Q: Which surface of the target does this minibinder cover? The target is the flagellar protein FlgN from Methanomicrobiales.

Target sequence: MNTDATVKKIQNLEIMIASLTELLDVQEIVVGEQSELIEQDKASLKESNDRFLSFIKEATMRFKNPLVVIEENLASVVNDIERDEFESRNAALLLKVQIKNLEQIRLNIIELNKAIIEHSGEMSEVSKKFLME

Starting binder: QSLAEALANLNDESTILETIATLAGILALFIGSGLPDDAAEEHYREFRKVSAVADDEDKYAKALAKFAKKARRIVERNRRRRRRERGS

Computed backbone of the complex, before any changes:
């Protein structure tokens, strides 16, 4: 194992984080569509959907900043690799910071754990099945 | 391991890949929860392909990237369908 294996691991990590950022962008589209539907719904259905939608919006905000920071720093390291400017000491320092950002994401997930289960009654049967698989 | 089980077990032990995989599942759930049942079923089927290769980091990274692109396509197709229905 060597520098090539380390470079591949960094590249894969960047791909995965960029993919999570893409999924966040997609989720923002869904939130926008659901907000329009709630504006049109009857008061009682709107109230329940508003609570679940607000939960999703708040949870998403907790992931956005750490993911953006992680993605930008990983993209910088990938760019250094592509320009033949990779330096393992600098990459290690940047990665240490991104591990702390990933720990923040993990803590946010832990806080969400009970809330996701508590909101499961507000989900479609298709989504409940996915959650329980 | 189900998504619910993964969420319950995350608090005491975490790896970088486990954290990424759990978040991907949460985002898949959030996206699918805003789709009608037929689109949500398609969306969740695509995500199961990602879960199927979780033991191989290289395959997982590629599969997750493909899933993110597919999720966007499904959501945009549903959005266009709904706009046509509202414009009728």

A: It covers a broad, mostly hydrophobic surface formed by several helices, with charged residues along the edges. All structures and binding outcomes here are computed predictions, not measurements.

Q: The first trial changes the binder's F to Q at position 30 and A to L at position 71. What happens?

A: F30 rests on target F55, I56 and A59, while A71 grazes target L23 and V26. The variant is predicted to bind far worse. L71 meets V26, but Q30 keeps only I56. Lost aromatic packing is a plausible cause, though neither substitution is isolated.

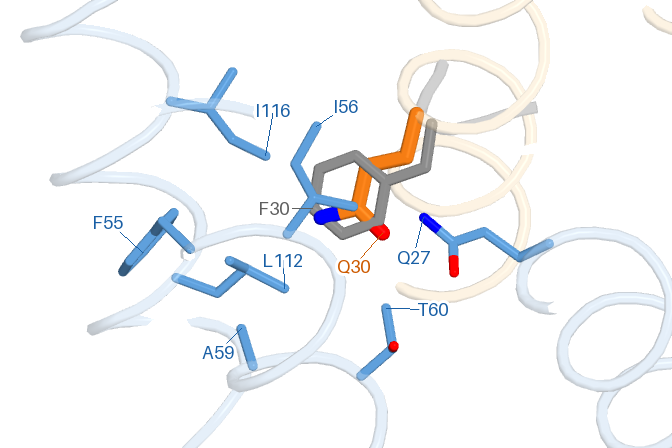
F to Q at position 30, with the old side chain gray, the new orange, and target residues including F55, I56 and A59 blue. These views use one predicted model apiece and draw its polar contacts as dashes; the description keeps to bonds found in a majority of the models.

Q: And N to E at position 11?

A: This loop residue touches target I110. Predicted binding stays about the same. E11 finds no steady partner, suggesting that contact is dispensable.

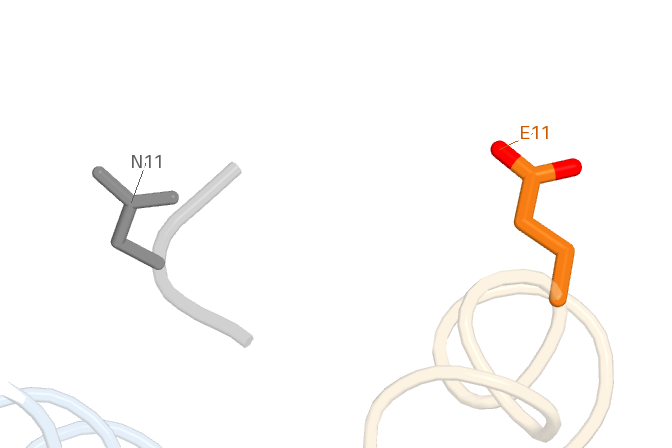
N to E at position 11, with no target residue close enough to draw.

Q: What about R to N at position 48 with R to L at position 72?

A: The arginines pair with target E133 and E22, respectively. Replacing them is predicted to be harmless, without gain, so the start stands. Both salt bridges go, but L72 retains target V26 and binder K69 takes over E22, perhaps compensating.

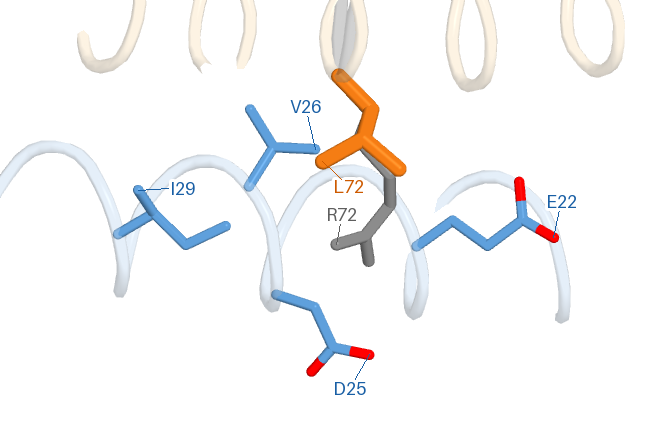
R to L at position 72, near target E22 and V26.

Q: Y to F at position 60, with R to E at position 82?

A: Y60 touches target M16; R82 pairs with target E33 and touches L37. The modelled interaction gets stronger, making this the best design so far. F60 keeps M16, while E82 sits near the like-charged E33. Removing a hydroxyl may suit the methionine, but the contacts offer no clear explanation.

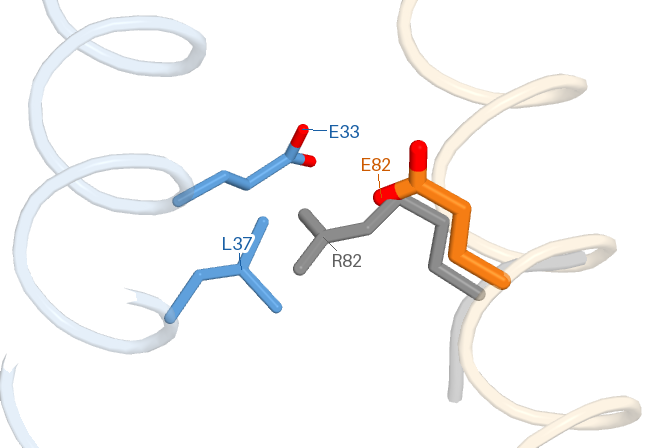
R to E at position 82, beside target E33 and L37.

Q: On that design, T to S at position 22 and L to K at position 29?

A: T22 touches target I109, and L29 lies against target M123, S127 and F130. The pair is predicted to be very harmful. S22 keeps I109, while K29 meets target F130 and L131. A charge probably suits this hydrophobic patch poorly.

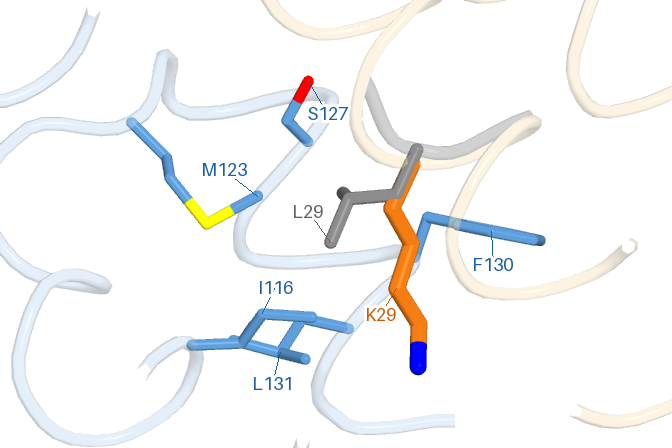
L to K at position 29, among target M123, S127, F130 and L131.

Q: What does E to Q at position 5 do?

A: E5 has no steady target contact. The variant is predicted to bind more weakly. Q5 has none either, and although binder N9 loses target I99, the cause is unclear.

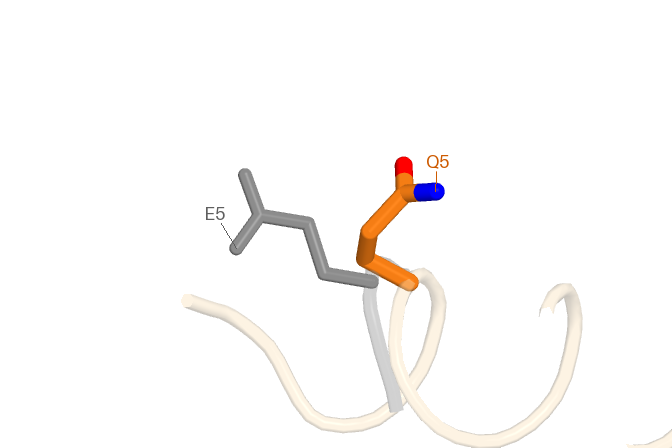
E to Q at position 5, with no target residue close enough to draw.

Q: And L to M at position 7 with L to R at position 29?

A: L7 here touches target M1 and T6, and L29 occupies its hydrophobic patch. The modelled interaction gets much weaker. M7 meets target T6 and K9, while R29 only brushes target F130. Charge at position 29 is again suspect, though never tested alone.

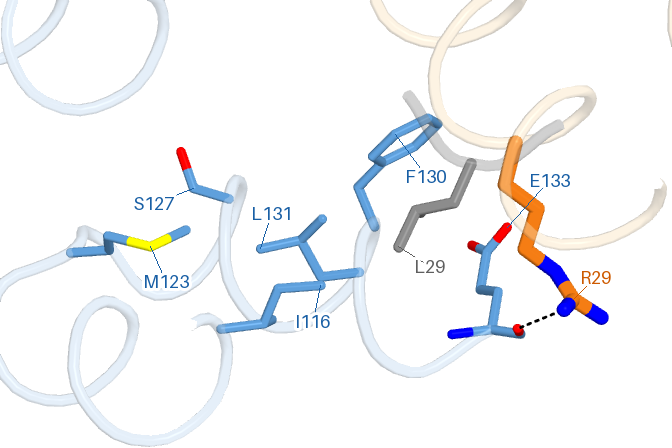
L to R at position 29, near target M123, S127 and F130.

Q: How about Y to F at position 44?

A: Y44 lies on target V126, S127 and F130, hydrogen bonding to S127. This variant is predicted to bind far more weakly. F44 preserves the packing but loses the bond, so the hydroxyl appears important.

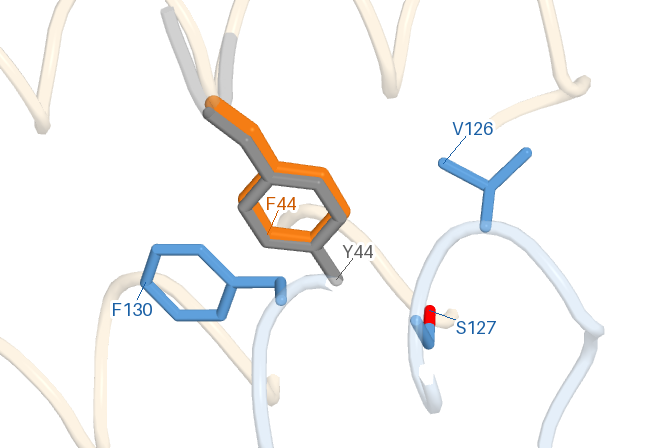
Y to F at position 44, against target V126, S127 and F130.

Q: L to W at position 27, with D to F at position 37?

A: L27 touches target L23, and D37 target V126. The design is predicted to bind far worse. F37 keeps V126, and W27 spreads onto target residues including Q27, T60 and F63. Those added contacts may reflect crowding.

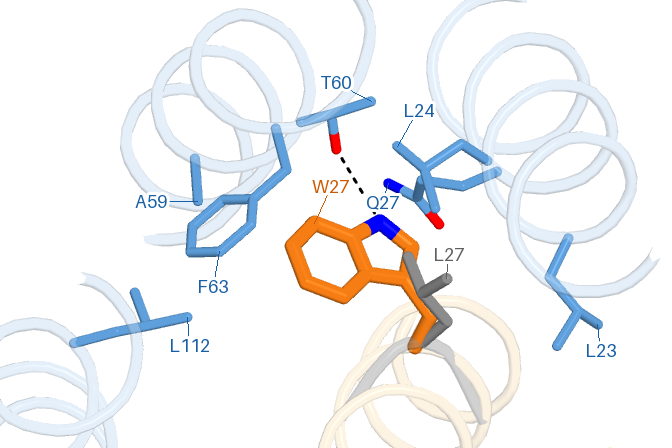
L to W at position 27, among target L23, Q27, T60 and F63.

Q: What if D to F at position 37 accompanies A to Y at position 24?

A: A24 skims target L20 and L23, while D37 touches target V126. Again the modelled interaction gets much weaker. Neither ring gains a partner. Tyrosine may lack room, or F37, shared by both trials, may be responsible.

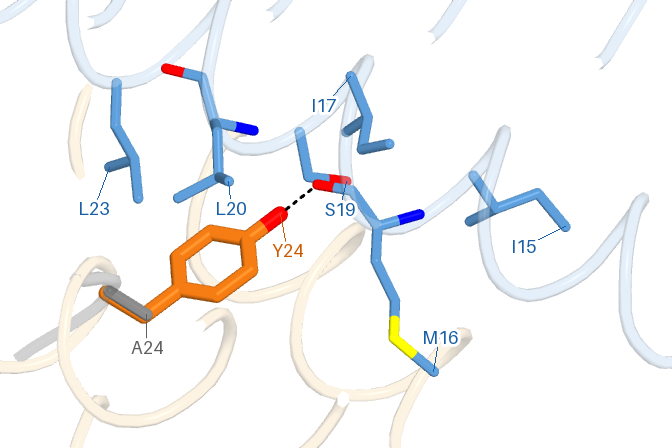
A to Y at position 24, near target L20 and L23.

Q: And E to K at position 41?

A: E41 also touches target V126. The substitution is predicted to be helpful and is carried forward. K41 keeps that contact, while binder S2 and L3 engage the target's tail, L131 to E133. The charge reversal may favor that acidic end indirectly.

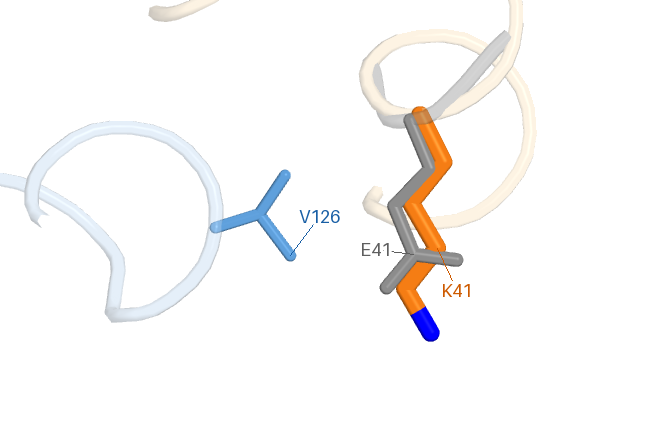
E to K at position 41, beside target V126.

Q: What about S to N at position 2 and L to Y at position 7?

A: S2 touches target M132 and E133; L7 now rests on target N113 and I116. The variant is predicted to bind worse. N2 lets go, Y7 moves to target M1, and backbone bonds to target L131 vanish, suggesting a displaced first helix in the binder.

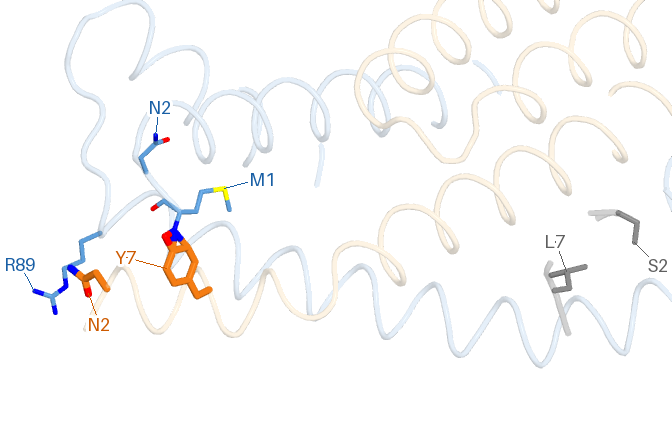
S to N at position 2 and L to Y at position 7, with target M1, N2 and R89.

Q: E to Q at position 5 again, now with D to P at position 12?

A: E5 lacks a steady partner, and the D12 backbone hydrogen bonds to target R106. This design is predicted to bind more tightly, and both substitutions stay. Q5 remains free; P12 keeps the bond and adds target L107 and I110. Proline may stiffen the loop while covering hydrophobic surface. It is the likelier contributor given Q5's earlier result, but is not tested alone.

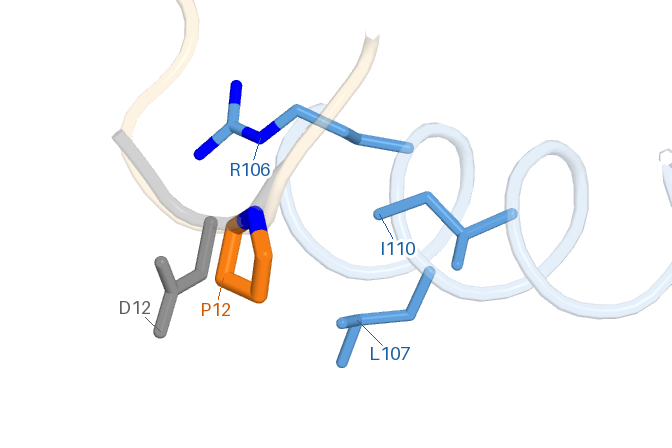
D to P at position 12, beside target R106, L107 and I110.

Q: How do L to F at position 29 and G to L at position 34 fare?

A: L29 contacts target M123, S127, F130 and L131; G34 hardly reaches target V30 and Q34. Together they are predicted to be harmful. F29 adds target F52 and I116, and L34 settles against target V30, Q34 and I56, among others. However, hydrogen bonds to target R106 and N113 are lost, so the bulk may disturb the fit elsewhere.

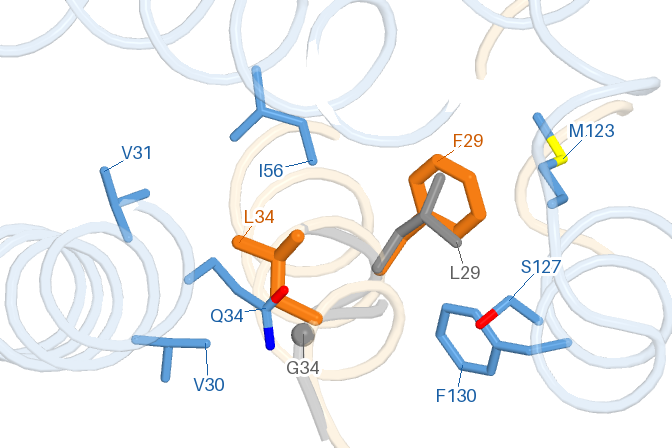
L to F at position 29 and G to L at position 34, with target V30, Q34, M123 and F130.

Q: And L to Y at position 3?

A: L3 holds target L131 through packing and a backbone hydrogen bond. The modelled interaction gets weaker. Y3 touches target F130 and L131 without that bond, perhaps because the ring shifts the backbone.

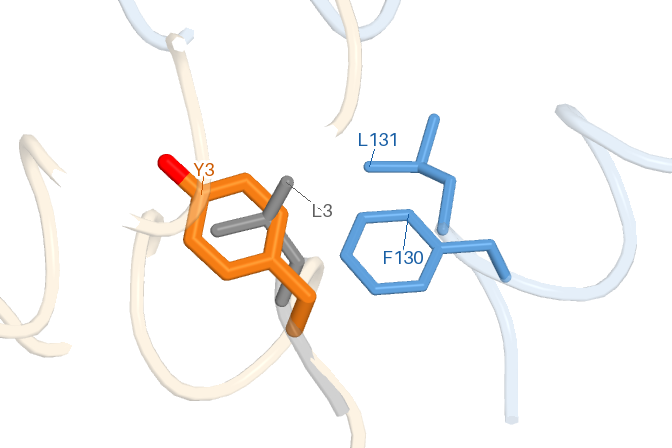
L to Y at position 3, against target F130 and L131.

Q: What of K to E at position 41 with R to I at position 79?

A: K41 touches target V126, and R79 pairs with target E33. Predicted binding is essentially unchanged, and neither is kept. E41 retains V126, while I79 touches E33 without a salt bridge. The effects may cancel, or lysine may matter less in this design.

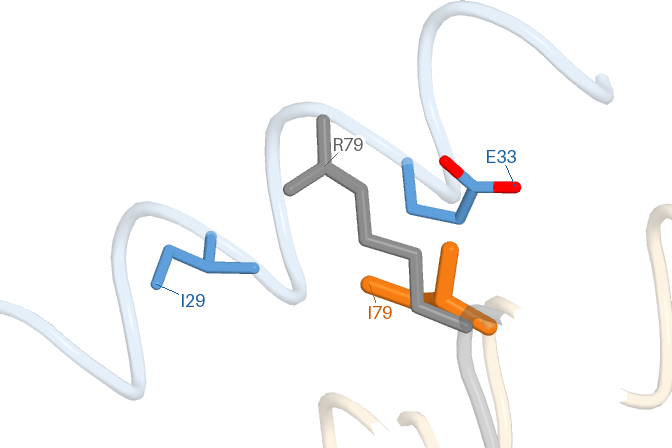
R to I at position 79, near target I29 and E33.

Q: L to I at position 23?

A: Binder L23 nestles against target L20, F63 and L67. The variant is predicted to bind far worse. I23 merely grazes the target's own L23, and the binder shifts position. Branching nearer the backbone probably fits this site poorly.

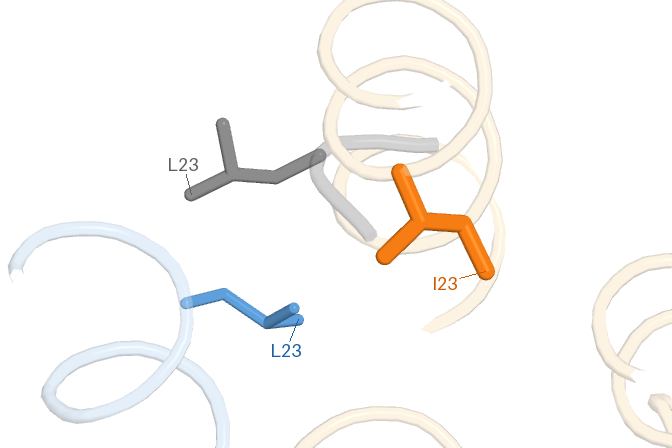
L to I at position 23, near target L23.

Q: And I to L at position 16 with F to W at position 30?

A: I16 touches target L102, and F30 covers target F55, I56 and A59. The modelled interaction gets much weaker. L16 keeps L102, while W30 trades F55 for target F63. The larger ring may sit badly, though either substitution could contribute.

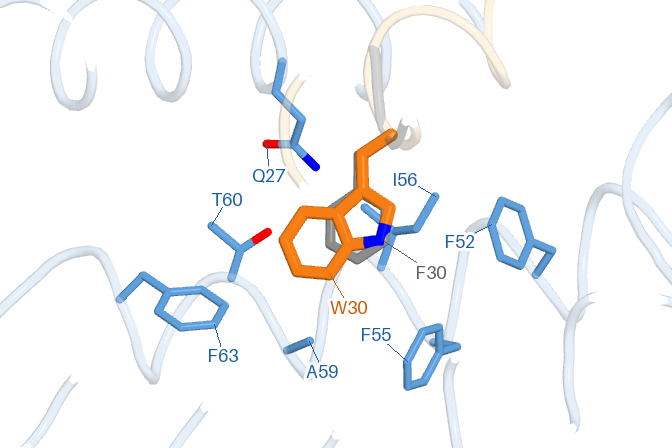
F to W at position 30, among target F55, I56, A59 and F63.

Q: Which design is best overall?

A: The one carrying Q5, P12, K41, F60 and E82, which is predicted to bind far better than the start, with a confidently modelled interface.

Its sequence: QSLAQALANLNPESTILETIATLAGILALFIGSGLPDDAAKEHYREFRKVSAVADDEDKFAKALAKFAKKARRIVERNRRRERRERGS

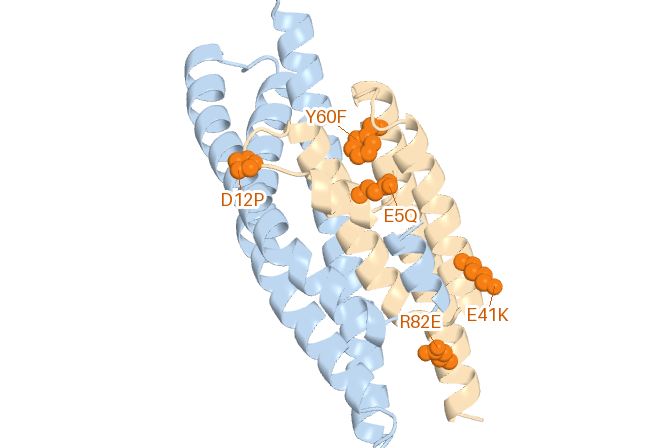
The final complex, with the target pale blue, the binder pale orange and side chains differing from the start as orange spheres.

Q: So what does this target want from a binder?

A: The predictions favor a closely fitted hydrophobic core. The clearest cases are leucine at position 23, against target L20, F63 and L67, and tyrosine at 44, bonding to target S127. Paired substitutions also support leucines at 27 and 29 and phenylalanine at 30.

Around that core, they favor leucine at position 3 beside the target's tail and, more tentatively, proline at 12 and lysine at 41. The salt bridges from positions 48, 72 and 79 look replaceable. They argue against charged or polar side chains at 29 and 30, and against extra bulk in the core, even when it adds contacts.